# A nanobody at the helix and strand of a Vibrio STAS domain

A site built from helices and a β-strand poses several chemical problems at once. Nonpolar side chains need cover from water, backbone groups need well-aligned hydrogen-bond partners, and charged residues need either solvent or an opposite charge. Our target, a STAS domain-containing protein from Vibrio, presents all of these to a 125-residue nanobody.

Target sequence: MECWLAECLDISSVQECRSQYLQWLESDQPLQLIGSEVRKVDASGIQALVSFIRSVKQTGSTLELTAFSDVLAEGIELLGYELN

Starting nanobody: DVQLVESGGGSVQAGGSLRLSCAASGKTSRILLMGWFRQAPGKEREGVAAGGRITGSTYYADSVKGRFTVSLDNAENTVYLQMNSLKPEDTALYYCAASLTEYLDGLRPENYDYWGQGTQVTVSS

Backbone model:
Amino acid sequence: MECWLAECLDISSVQECRSQYLQWLESDQPLQLIGSEVRKVDASGIQALVSFIRSVKQTGSTLELTAFSDVLAEGIELLGYELN
Amino acid sequence: DVQLVESGGGSVQAGGSLRLSCAASGKTSRILLMGWFRQAPGKEREGVAAGGRITGSTYYADSVKGRFTVSLDNAENTVYLQMNSLKPEDTALYYCAASLTEYLDGLRPENYDYWGQGTQVTVSS
């Protein structure tokens, strides 16, 4: 299933994002995460996203990551790799 | 827009070790998967090992499991291949590759967007 990341991945949206991530995790479907609409990020939003991605992989669920925007990719590079 | 430069190839006796490096430069922030492929003379290019930059997932060909280790240094935009217990059949031109997508099978060459020029590994008996 196509899973579109929200435009804002930040402290103001993180609770809504986490609720969405749980629904995707529980869907029992192959997931394709599409990051092309992401325009704003912060450490809270990136940490939640990276934790979700890793949870999907740890459960052995099928996950493809595609089309990450420059904002998202740069945010993950600066923040997410160090928030393990 | 992305350039990949391999290094660390060379000649070694069977049973020896080599460590390959591949540095990515240019617009690297969107790279999600980096991998190693090899091609021996007269053979098709085959996947060897790959790593997901965000997921931490690793992918290995059955022929190299337990002998080769892929690792990523995301701060340096570099992927490594530690090759231990080398055999003459490991002799090949080794290519670094990068993808803007982490596919379910990290060892399919058709799924990679950028390629290095290759570094030769020769293992003598």
């Amino acid at each position: 299933m196509e899973c579109w990341l929200a435009e804002c991945l930040d402290i103001s949206s993180v609770q809504e994002c986490r609720s969405q991530y749980l629904q995707w995790l529980e869907s029992d479907q192959p997931l394709q995460l599409i990051g092309s609409e992401v325009r704003k990020v912060d450490a809270s939003g990136i940490q939640a996203l990276v934790s979700f991605i890793r949870s999907v992989k740890q459960t052995g669920s099928t996950l493809e990551l595609t089309a990450f925007s420059d904002v998202l990719a740069e945010g993950i590079e600066l923040l997410g790799y160090e928030l393990n | 827009d992305v350039q990949l430069v391999e290094s660390g190839g060379g000649s070694v006796q069977a049973g020896g070790s080599l460590r390959l490096s591949c540095a990515a430069s240019g617009k690297t922030s969107r790279i999600l998967l980096m991998g190693w492929f090899r091609q021996a003379p007269g053979k098709e290019r085959e996947g060897v090992a790959a790593g997901g930059r965000i997921t931490g997932s690793t992918y290995y060909a059955d022929s190299v499991k337990g002998r080769f280790t892929v690792s990523l240094d995301n701060a340096e935009n570099t992927v490594y291949l530690q090759m231990n217990s080398l055999k003459p059949e490991d002799t090949a031109l080794y290519y670094c590759a990068a993808s803007l997508t982490e596919y379910l099978d990290g060892l399919r060459p058709e799924n990679y967007d950028y390629w290095g020029q290759g570094t030769q590994v020769t293992v003598s008996s």

Residues are numbered sequentially along each chain, without an antibody numbering scheme. Every structure here is computed, and every gain, loss or lack of change is an estimate rather than a measurement.

The target's strand runs from Leu63 to Thr66, flanked by Thr62 and Phe68 in loops. Its helices supply Ile53 and Lys57 in one stretch, and Ala73, Glu74, Ile76, Glu77 and Tyr81 in another. The nanobody's CDR3 lies along the strand, CDR1 reaches from Leu65 to Glu74, and CDR2 touches both helices and strand. Each step makes one substitution in the working design, the best so far, and is judged against it.

## CDR2 and CDR3 at the helices and strand

Step 1, R53L in CDR2, brings a large predicted loss. The binder's Arg53 rests against the target's Tyr81, whereas with leucine the complex cannot be placed reliably. Arginine offers a long reach and a flat, charged end that suits an aromatic ring near acidic residues. Leucine has neither, which may explain the result.

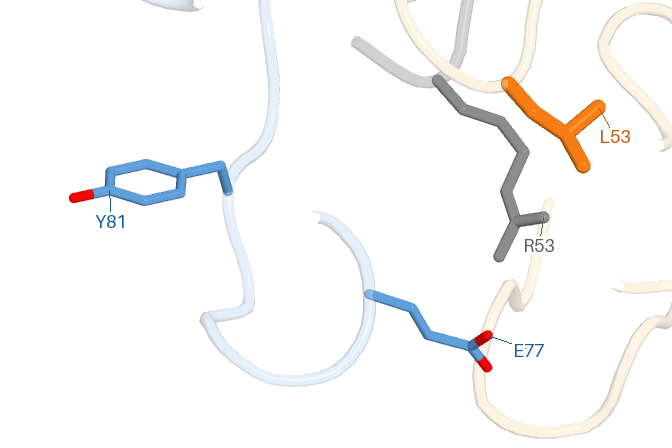
R53L near target Glu77 and Tyr81, with the old side chain in gray, the new one in orange and target residues in blue. Only one of the repeated predictions is pictured each time, with dashes for its possible hydrogen bonds; some don't hold up in repeat predictions, and the text doesn't count them.

With E102L in CDR3, step 2, the modelled interaction gets much weaker. The binder's Glu102 forms a backbone-to-backbone hydrogen bond with target Leu65, and the variant has no dependable binding geometry. Leucine has the same backbone groups, so that bond alone does not explain the loss. The glutamate side chain may help hold the loop in position.

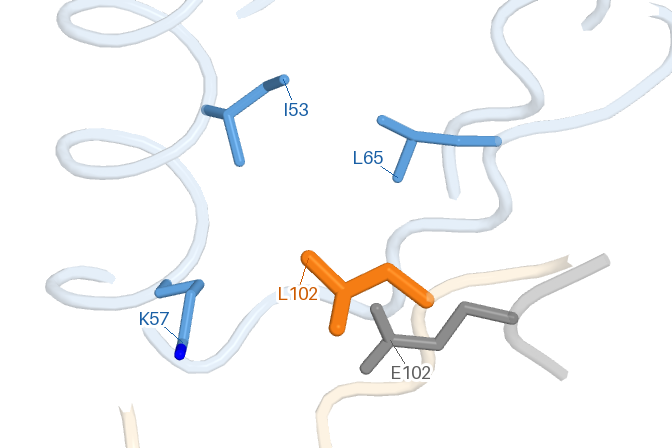
E102L with target Ile53, Lys57 and Leu65.

Step 3 makes Y103N in CDR3, and the prediction is essentially unchanged. Both tyrosine and asparagine only graze the target's Glu64, so the ring seems to contribute little at this stage. The binder's Ser29 also loses contact with target Glu74, without evident cost. The working design keeps Tyr103.

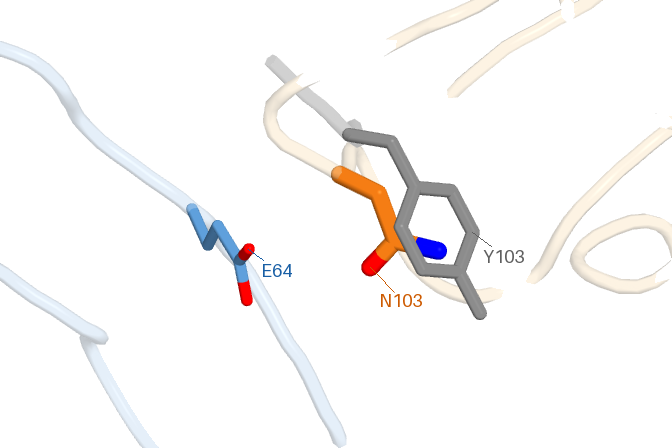
Y103N beside target Glu64.

I54L in CDR2, step 4, produces a large predicted loss. The binder's Ile54 sits among the target's Ile53, Leu65, Phe68 and Ile76, a nonpolar cluster, and the leucine variant finds no reliable placement. The two residues are isomers, but isoleucine branches one carbon nearer the backbone. We can infer that this cluster demands a particular shape as well as hydrophobicity.

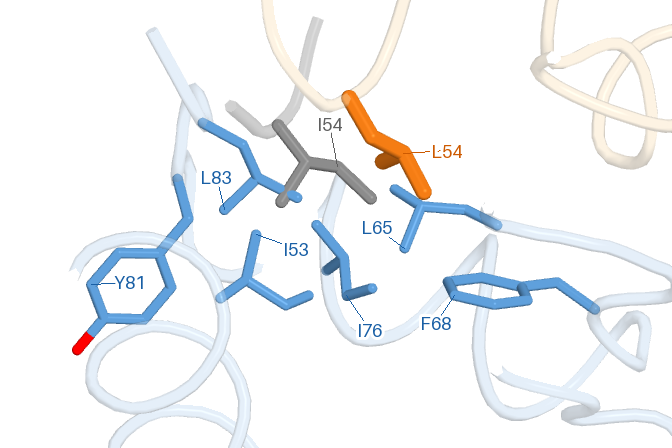
I54L among target Ile53, Leu65, Phe68, Ile76, Tyr81 and Leu83.

## CDR1 at the acidic helix, CDR3 along the strand

In step 5, S29L in CDR1 weakens the modelled interaction. The binder's Ser29 lies against target Ala73 and Glu74, while leucine merely brushes these and Glu77. Binder Arg30 also loses its contact with target Ala73, and binder Ile54 its contact with target Ile53. A nonpolar side chain is plausibly a poor match for this acidic surface.

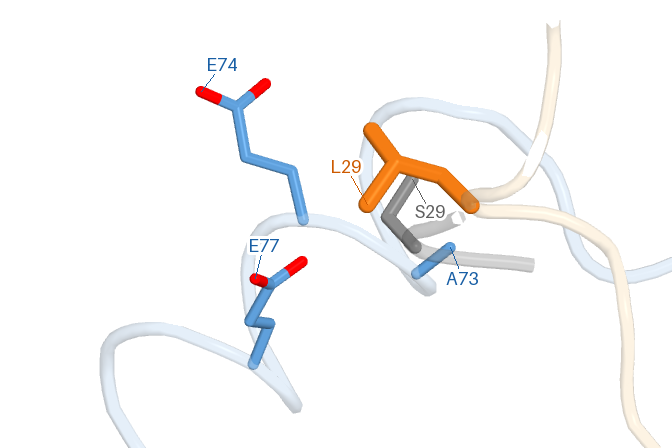
S29L facing target Ala73, Glu74 and Glu77.

Step 6, L104W in CDR3, gives a predicted gain. Leucine touches the target's Thr62 and Leu63, whereas tryptophan keeps only Thr62, and binder Ser29 slips away from target Glu74. The contacts therefore do not account for the improvement, although a broad, rigid ring might cover the end of the strand better. Trp104 joins the working design.

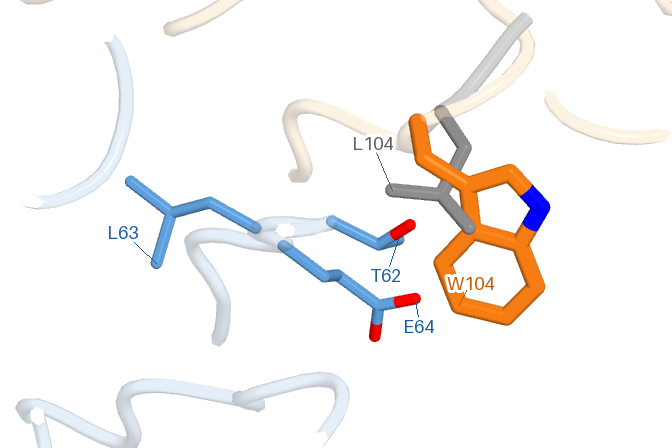
L104W near target Thr62, Leu63 and Glu64.

S29Y in CDR1, step 7, leads to a predicted loss. In the working design, binder Ser29 now touches just the target's Ala73. Tyrosine extends across Ala73, Glu74 and Glu77 and adds a hydrogen bond to Glu77 that involves the backbone. The added contacts bring no benefit, and they do not reveal what causes the loss. Serine stays.

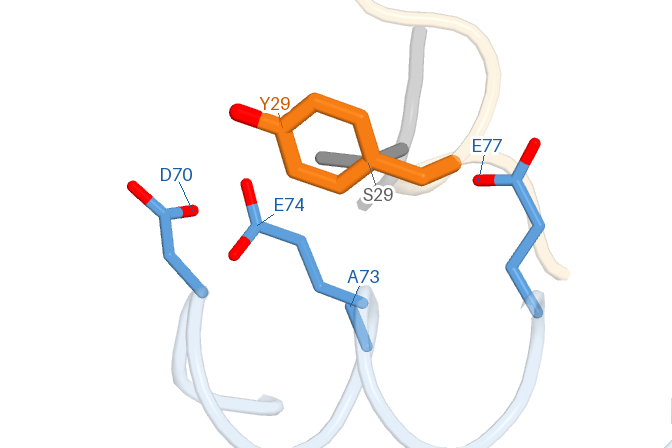
S29Y with target Asp70, Ala73, Glu74 and Glu77.

With T101S in CDR3, step 8, the modelled interaction gets stronger. Threonine contacts the target's Glu64 and Thr66 and hydrogen-bonds to Thr66, while serine retains only the packing against Thr66. Other binder residues gain, however: Tyr103 meets target Thr66, Trp104 makes a backbone hydrogen bond to target Glu64, and Ser29 returns to target Glu74. Removing a methyl group probably lets CDR3 settle better along the strand. The working design now carries Ser101 and Trp104.

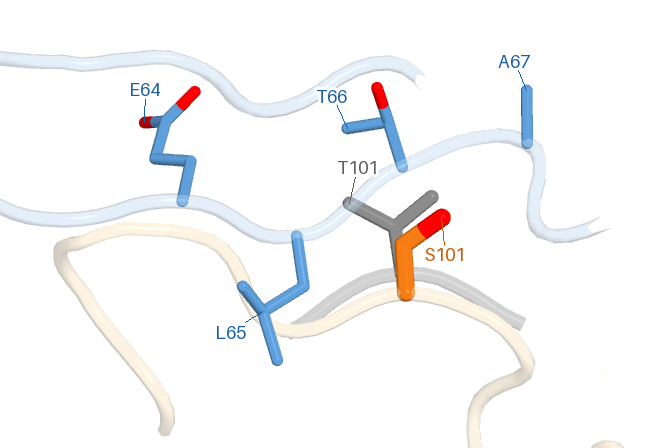
T101S beside target Glu64, Leu65, Thr66 and Ala67.

Step 9 changes the same CDR3 position by S101I, at a large predicted loss. Serine fits against the target's Thr66, but isoleucine leaves the binding geometry uncertain. It restores threonine's branch, adds bulk and removes the hydroxyl, so the result is consistent with a tight space beside the strand.

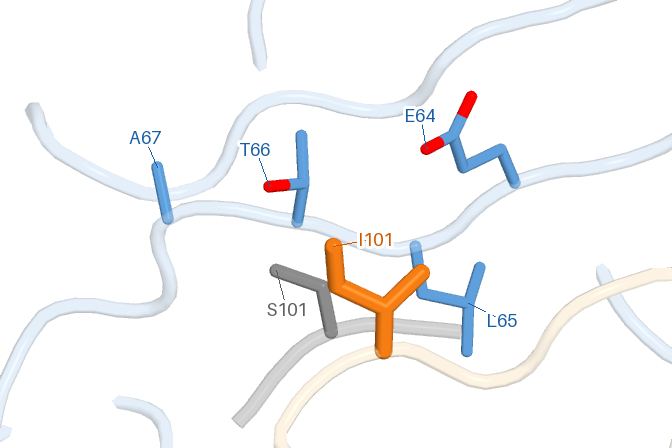
S101I beside target Glu64, Leu65, Thr66 and Ala67.

## CDR1 and CDR2 around Glu77

Step 10 repeats S29Y in CDR1, now with Ser101 present, and the prediction stays about level. Where serine touches the target's Glu74, tyrosine spans Asp70, Ala73, Glu74 and Glu77, again with a backbone hydrogen bond to Glu77. Binder Arg30 gives up target Ala73. Comparison with step 7 suggests that a substitution's effect can depend on the rest of the binder. Ser29 is retained.

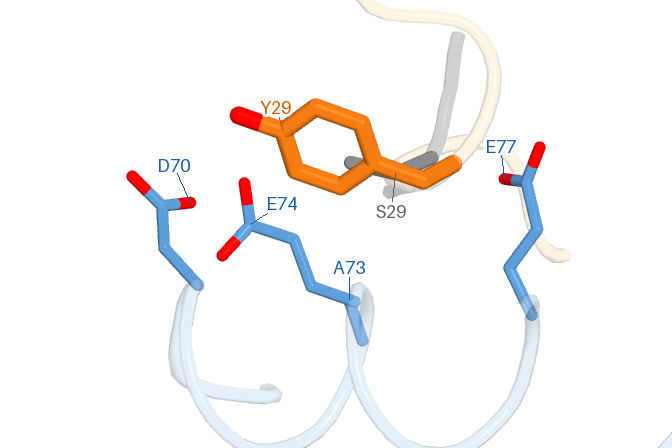
S29Y across target Asp70, Ala73, Glu74 and Glu77.

A predicted loss follows T28K in CDR1, step 11. Threonine makes only glancing contact with the target's Glu77. Lysine could in principle pair with that carboxylate, but it forms no lasting contact with the target. Binder Ser29, Tyr103 and Trp104 also lose their packing against target Glu74, Thr66 and Glu64, respectively, which suggests that the whole nanobody shifts.

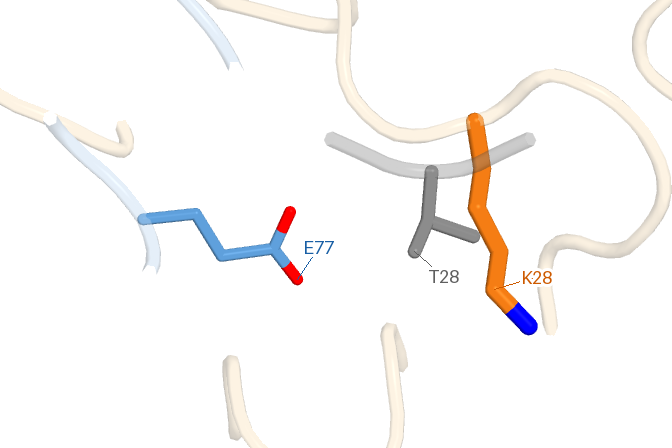
T28K near target Glu77.

In step 12, S29I in CDR1 makes the modelled interaction far weaker. Isoleucine adds the target's Ala73 and Glu77 to serine's contact with Glu74, and binder Arg53 gains a salt bridge to target Glu77. Meanwhile binder Arg30 leaves target Ala73, and the framework's Asn74 leaves target Tyr81. As with leucine, covering carboxylates with hydrocarbon may be costly, and branching next to the backbone could make the fit harder still.

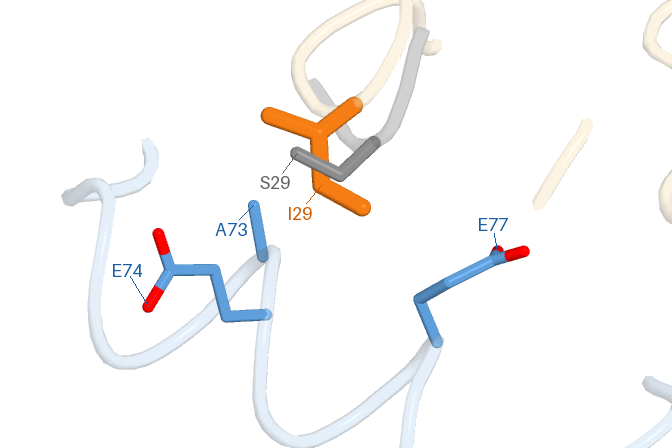
S29I facing target Ala73, Glu74 and Glu77.

Step 13, R53V in CDR2, yields a predicted loss. The binder's Arg53 by now only skims target Tyr81, and valine has no persistent target contact. Binder Thr55 also loses target Ile53. Both aliphatic replacements at binder position 53 fare worse, so arginine's length or charge probably matters more than its light contact suggests.

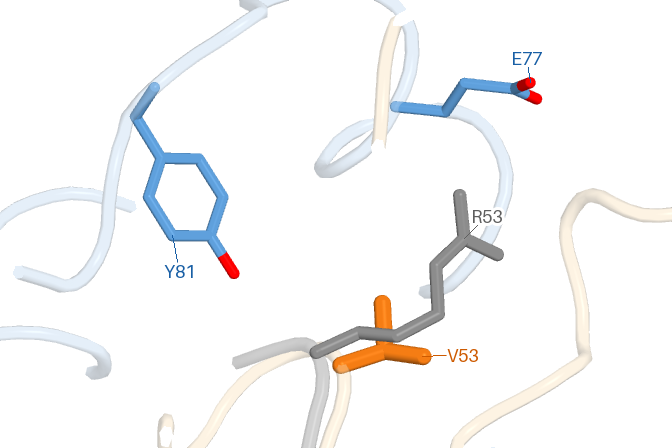
R53V near target Glu77 and Tyr81.

## CDR3 from Leu65 to Thr62

E102Y in CDR3, step 14, causes a large predicted loss. The binder's Glu102 now nestles against target Leu65 as well as hydrogen-bonding to its backbone. With tyrosine, no trustworthy arrangement of the complex emerges. An aromatic ring serves no better than leucine, perhaps because neither reproduces glutamate's flexibility and negative charge.

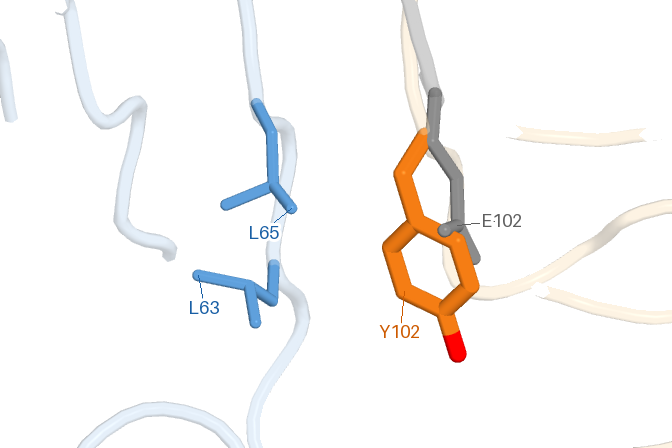
E102Y with target Leu63 and Leu65.

The modelled interaction also weakens sharply in step 15, with S101F in CDR3. Serine's contact with the target's Thr66 gives way to an unresolved binding geometry. Phenylalanine lacks isoleucine's branch at the β-carbon, so that branch cannot be the only difficulty. Limited room is the simplest inference that covers serine, threonine, isoleucine and phenylalanine.

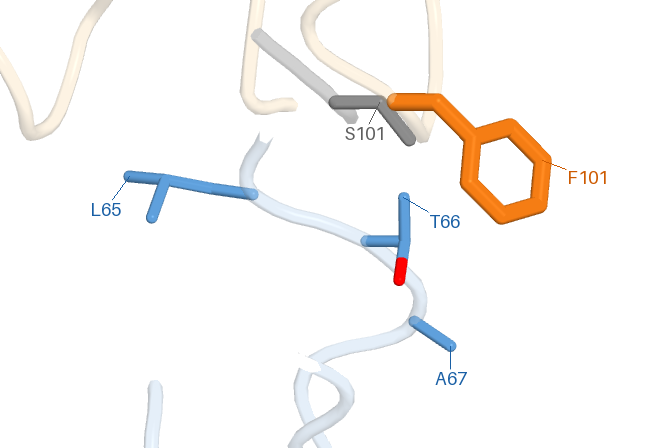
S101F beside target Leu65, Thr66 and Ala67.

Step 16, W104H in CDR3, makes no appreciable predicted difference. Histidine preserves tryptophan's contacts with the target's Thr62 and Glu64, including the backbone hydrogen bond, and adds another hydrogen bond to Glu64. In CDR2, Thr55 trades its packing against target Ile53 and Lys57 for a backbone hydrogen bond to Lys57, while Ser57 loses its bond to that lysine. A smaller aromatic ring appears sufficient, but the working design keeps Trp104.

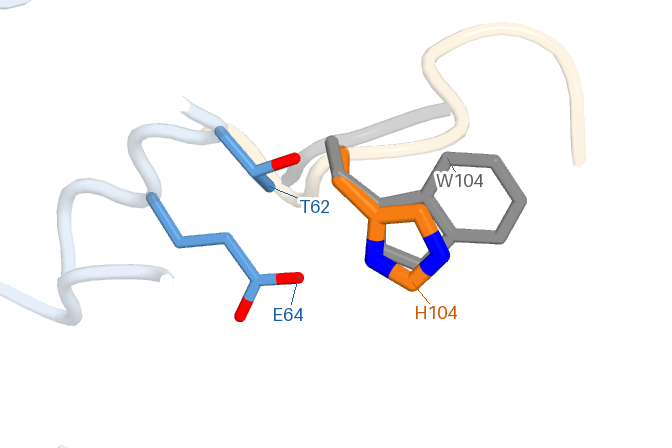
W104H with target Thr62 and Glu64.

## The surfaces around Glu74, Lys57 and Leu65

Step 17 returns to S29L in CDR1, now alongside Ser101 and Trp104, and gives a predicted loss. Serine touches target Glu74, while leucine also reaches Ala73 and Glu77. Binder Arg53 forms a salt bridge with target Glu77, and binder Tyr59 and Glu102 engage target Lys57 by a hydrogen bond and a salt bridge, respectively. Yet binder Arg30 loses target Ala73, and Trp104 loses its backbone bond to target Glu64. The new polar contacts apparently cannot offset an aliphatic group at position 29.

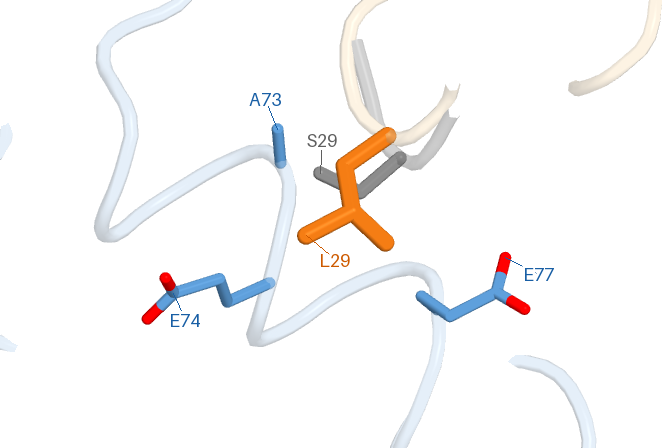
S29L against target Ala73, Glu74 and Glu77.

With Y59W in CDR2, step 18, the modelled interaction gets weaker. Tyrosine lightly touches the target's Lys57, and tryptophan holds no consistent contact. Binder Ser29, Thr55 and Tyr103 lose target Glu74, Ile53 and Thr66, respectively. The larger ring may disturb how the nanobody sits, although the contacts do not show how.

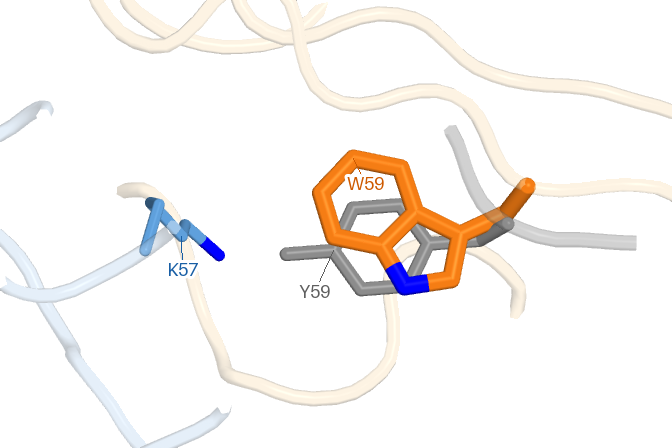
Y59W near target Lys57.

Step 19, E102R in CDR3, results in a large predicted loss. Glutamate packs and hydrogen-bonds with the target's Leu65, whereas the arginine variant cannot be positioned with confidence. Reversing the charge near target Lys57 could be unfavorable, but neutral leucine and tyrosine also fare badly. Loss of the glutamate itself is the likelier common cause.

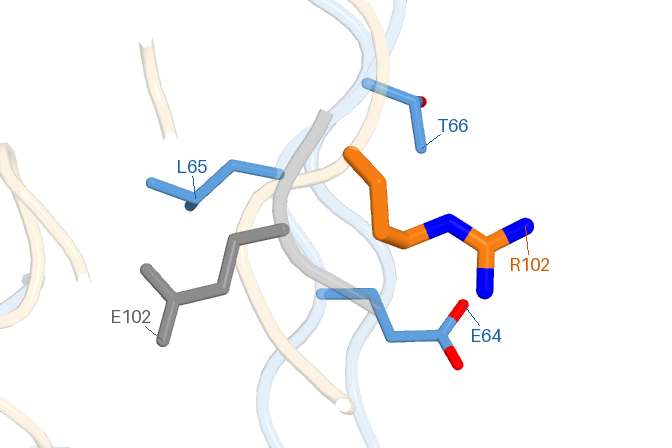
E102R laid onto the earlier design's pose, with target Glu64, Leu65 and Thr66.

## The interface as a whole

The best design is the one reached in step 8, carrying L104W and T101S. It shows a large predicted gain over the starting nanobody, and its modelled interface is moderately confident.

Final nanobody: DVQLVESGGGSVQAGGSLRLSCAASGKTSRILLMGWFRQAPGKEREGVAAGGRITGSTYYADSVKGRFTVSLDNAENTVYLQMNSLKPEDTALYYCAASLSEYWDGLRPENYDYWGQGTQVTVSS

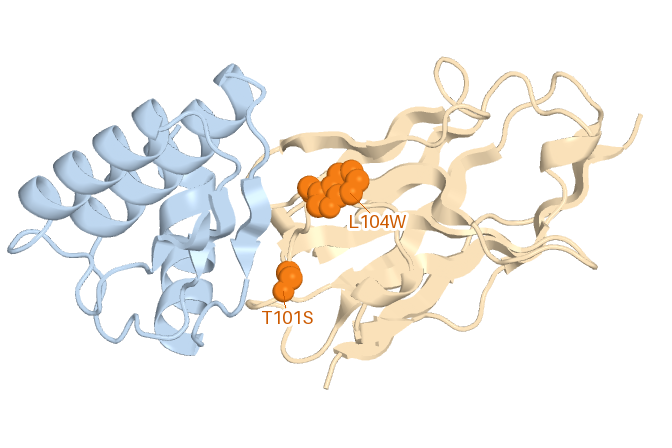
The final complex, with the target in pale blue, the binder in pale orange and the side chains that differ from the start as orange spheres.

The predictions favor a binder that fits the target's nonpolar cluster closely. Binder Ile54 meets target Ile53, Leu65, Phe68 and Ile76, with Leu32 and Thr55 covering parts of the same patch, and even leucine is a poor stand-in for it. Along the target's strand, they favor a small serine at binder position 101, glutamate at 102 with its backbone bonded to target Leu65, and an aromatic ring, tryptophan or histidine, at 104 beside target Thr62 and Glu64. Position 103 tolerates asparagine, though this is tested only in the starting design.

At the acidic helix, the predictions favor keeping the binder's Ser29 and Arg53. Binder Arg30 forms a salt bridge with target Asp70 in the final model, and Asn74 touches target Tyr81, but neither is tested by substitution. The changes to avoid, on this computed evidence, are bulk at binder position 101, replacement of Glu102, aliphatic side chains at 29 or 53, lysine at 28 and tryptophan at 59. Extra contacts at the rim, even salt bridges, do not by themselves predict stronger binding.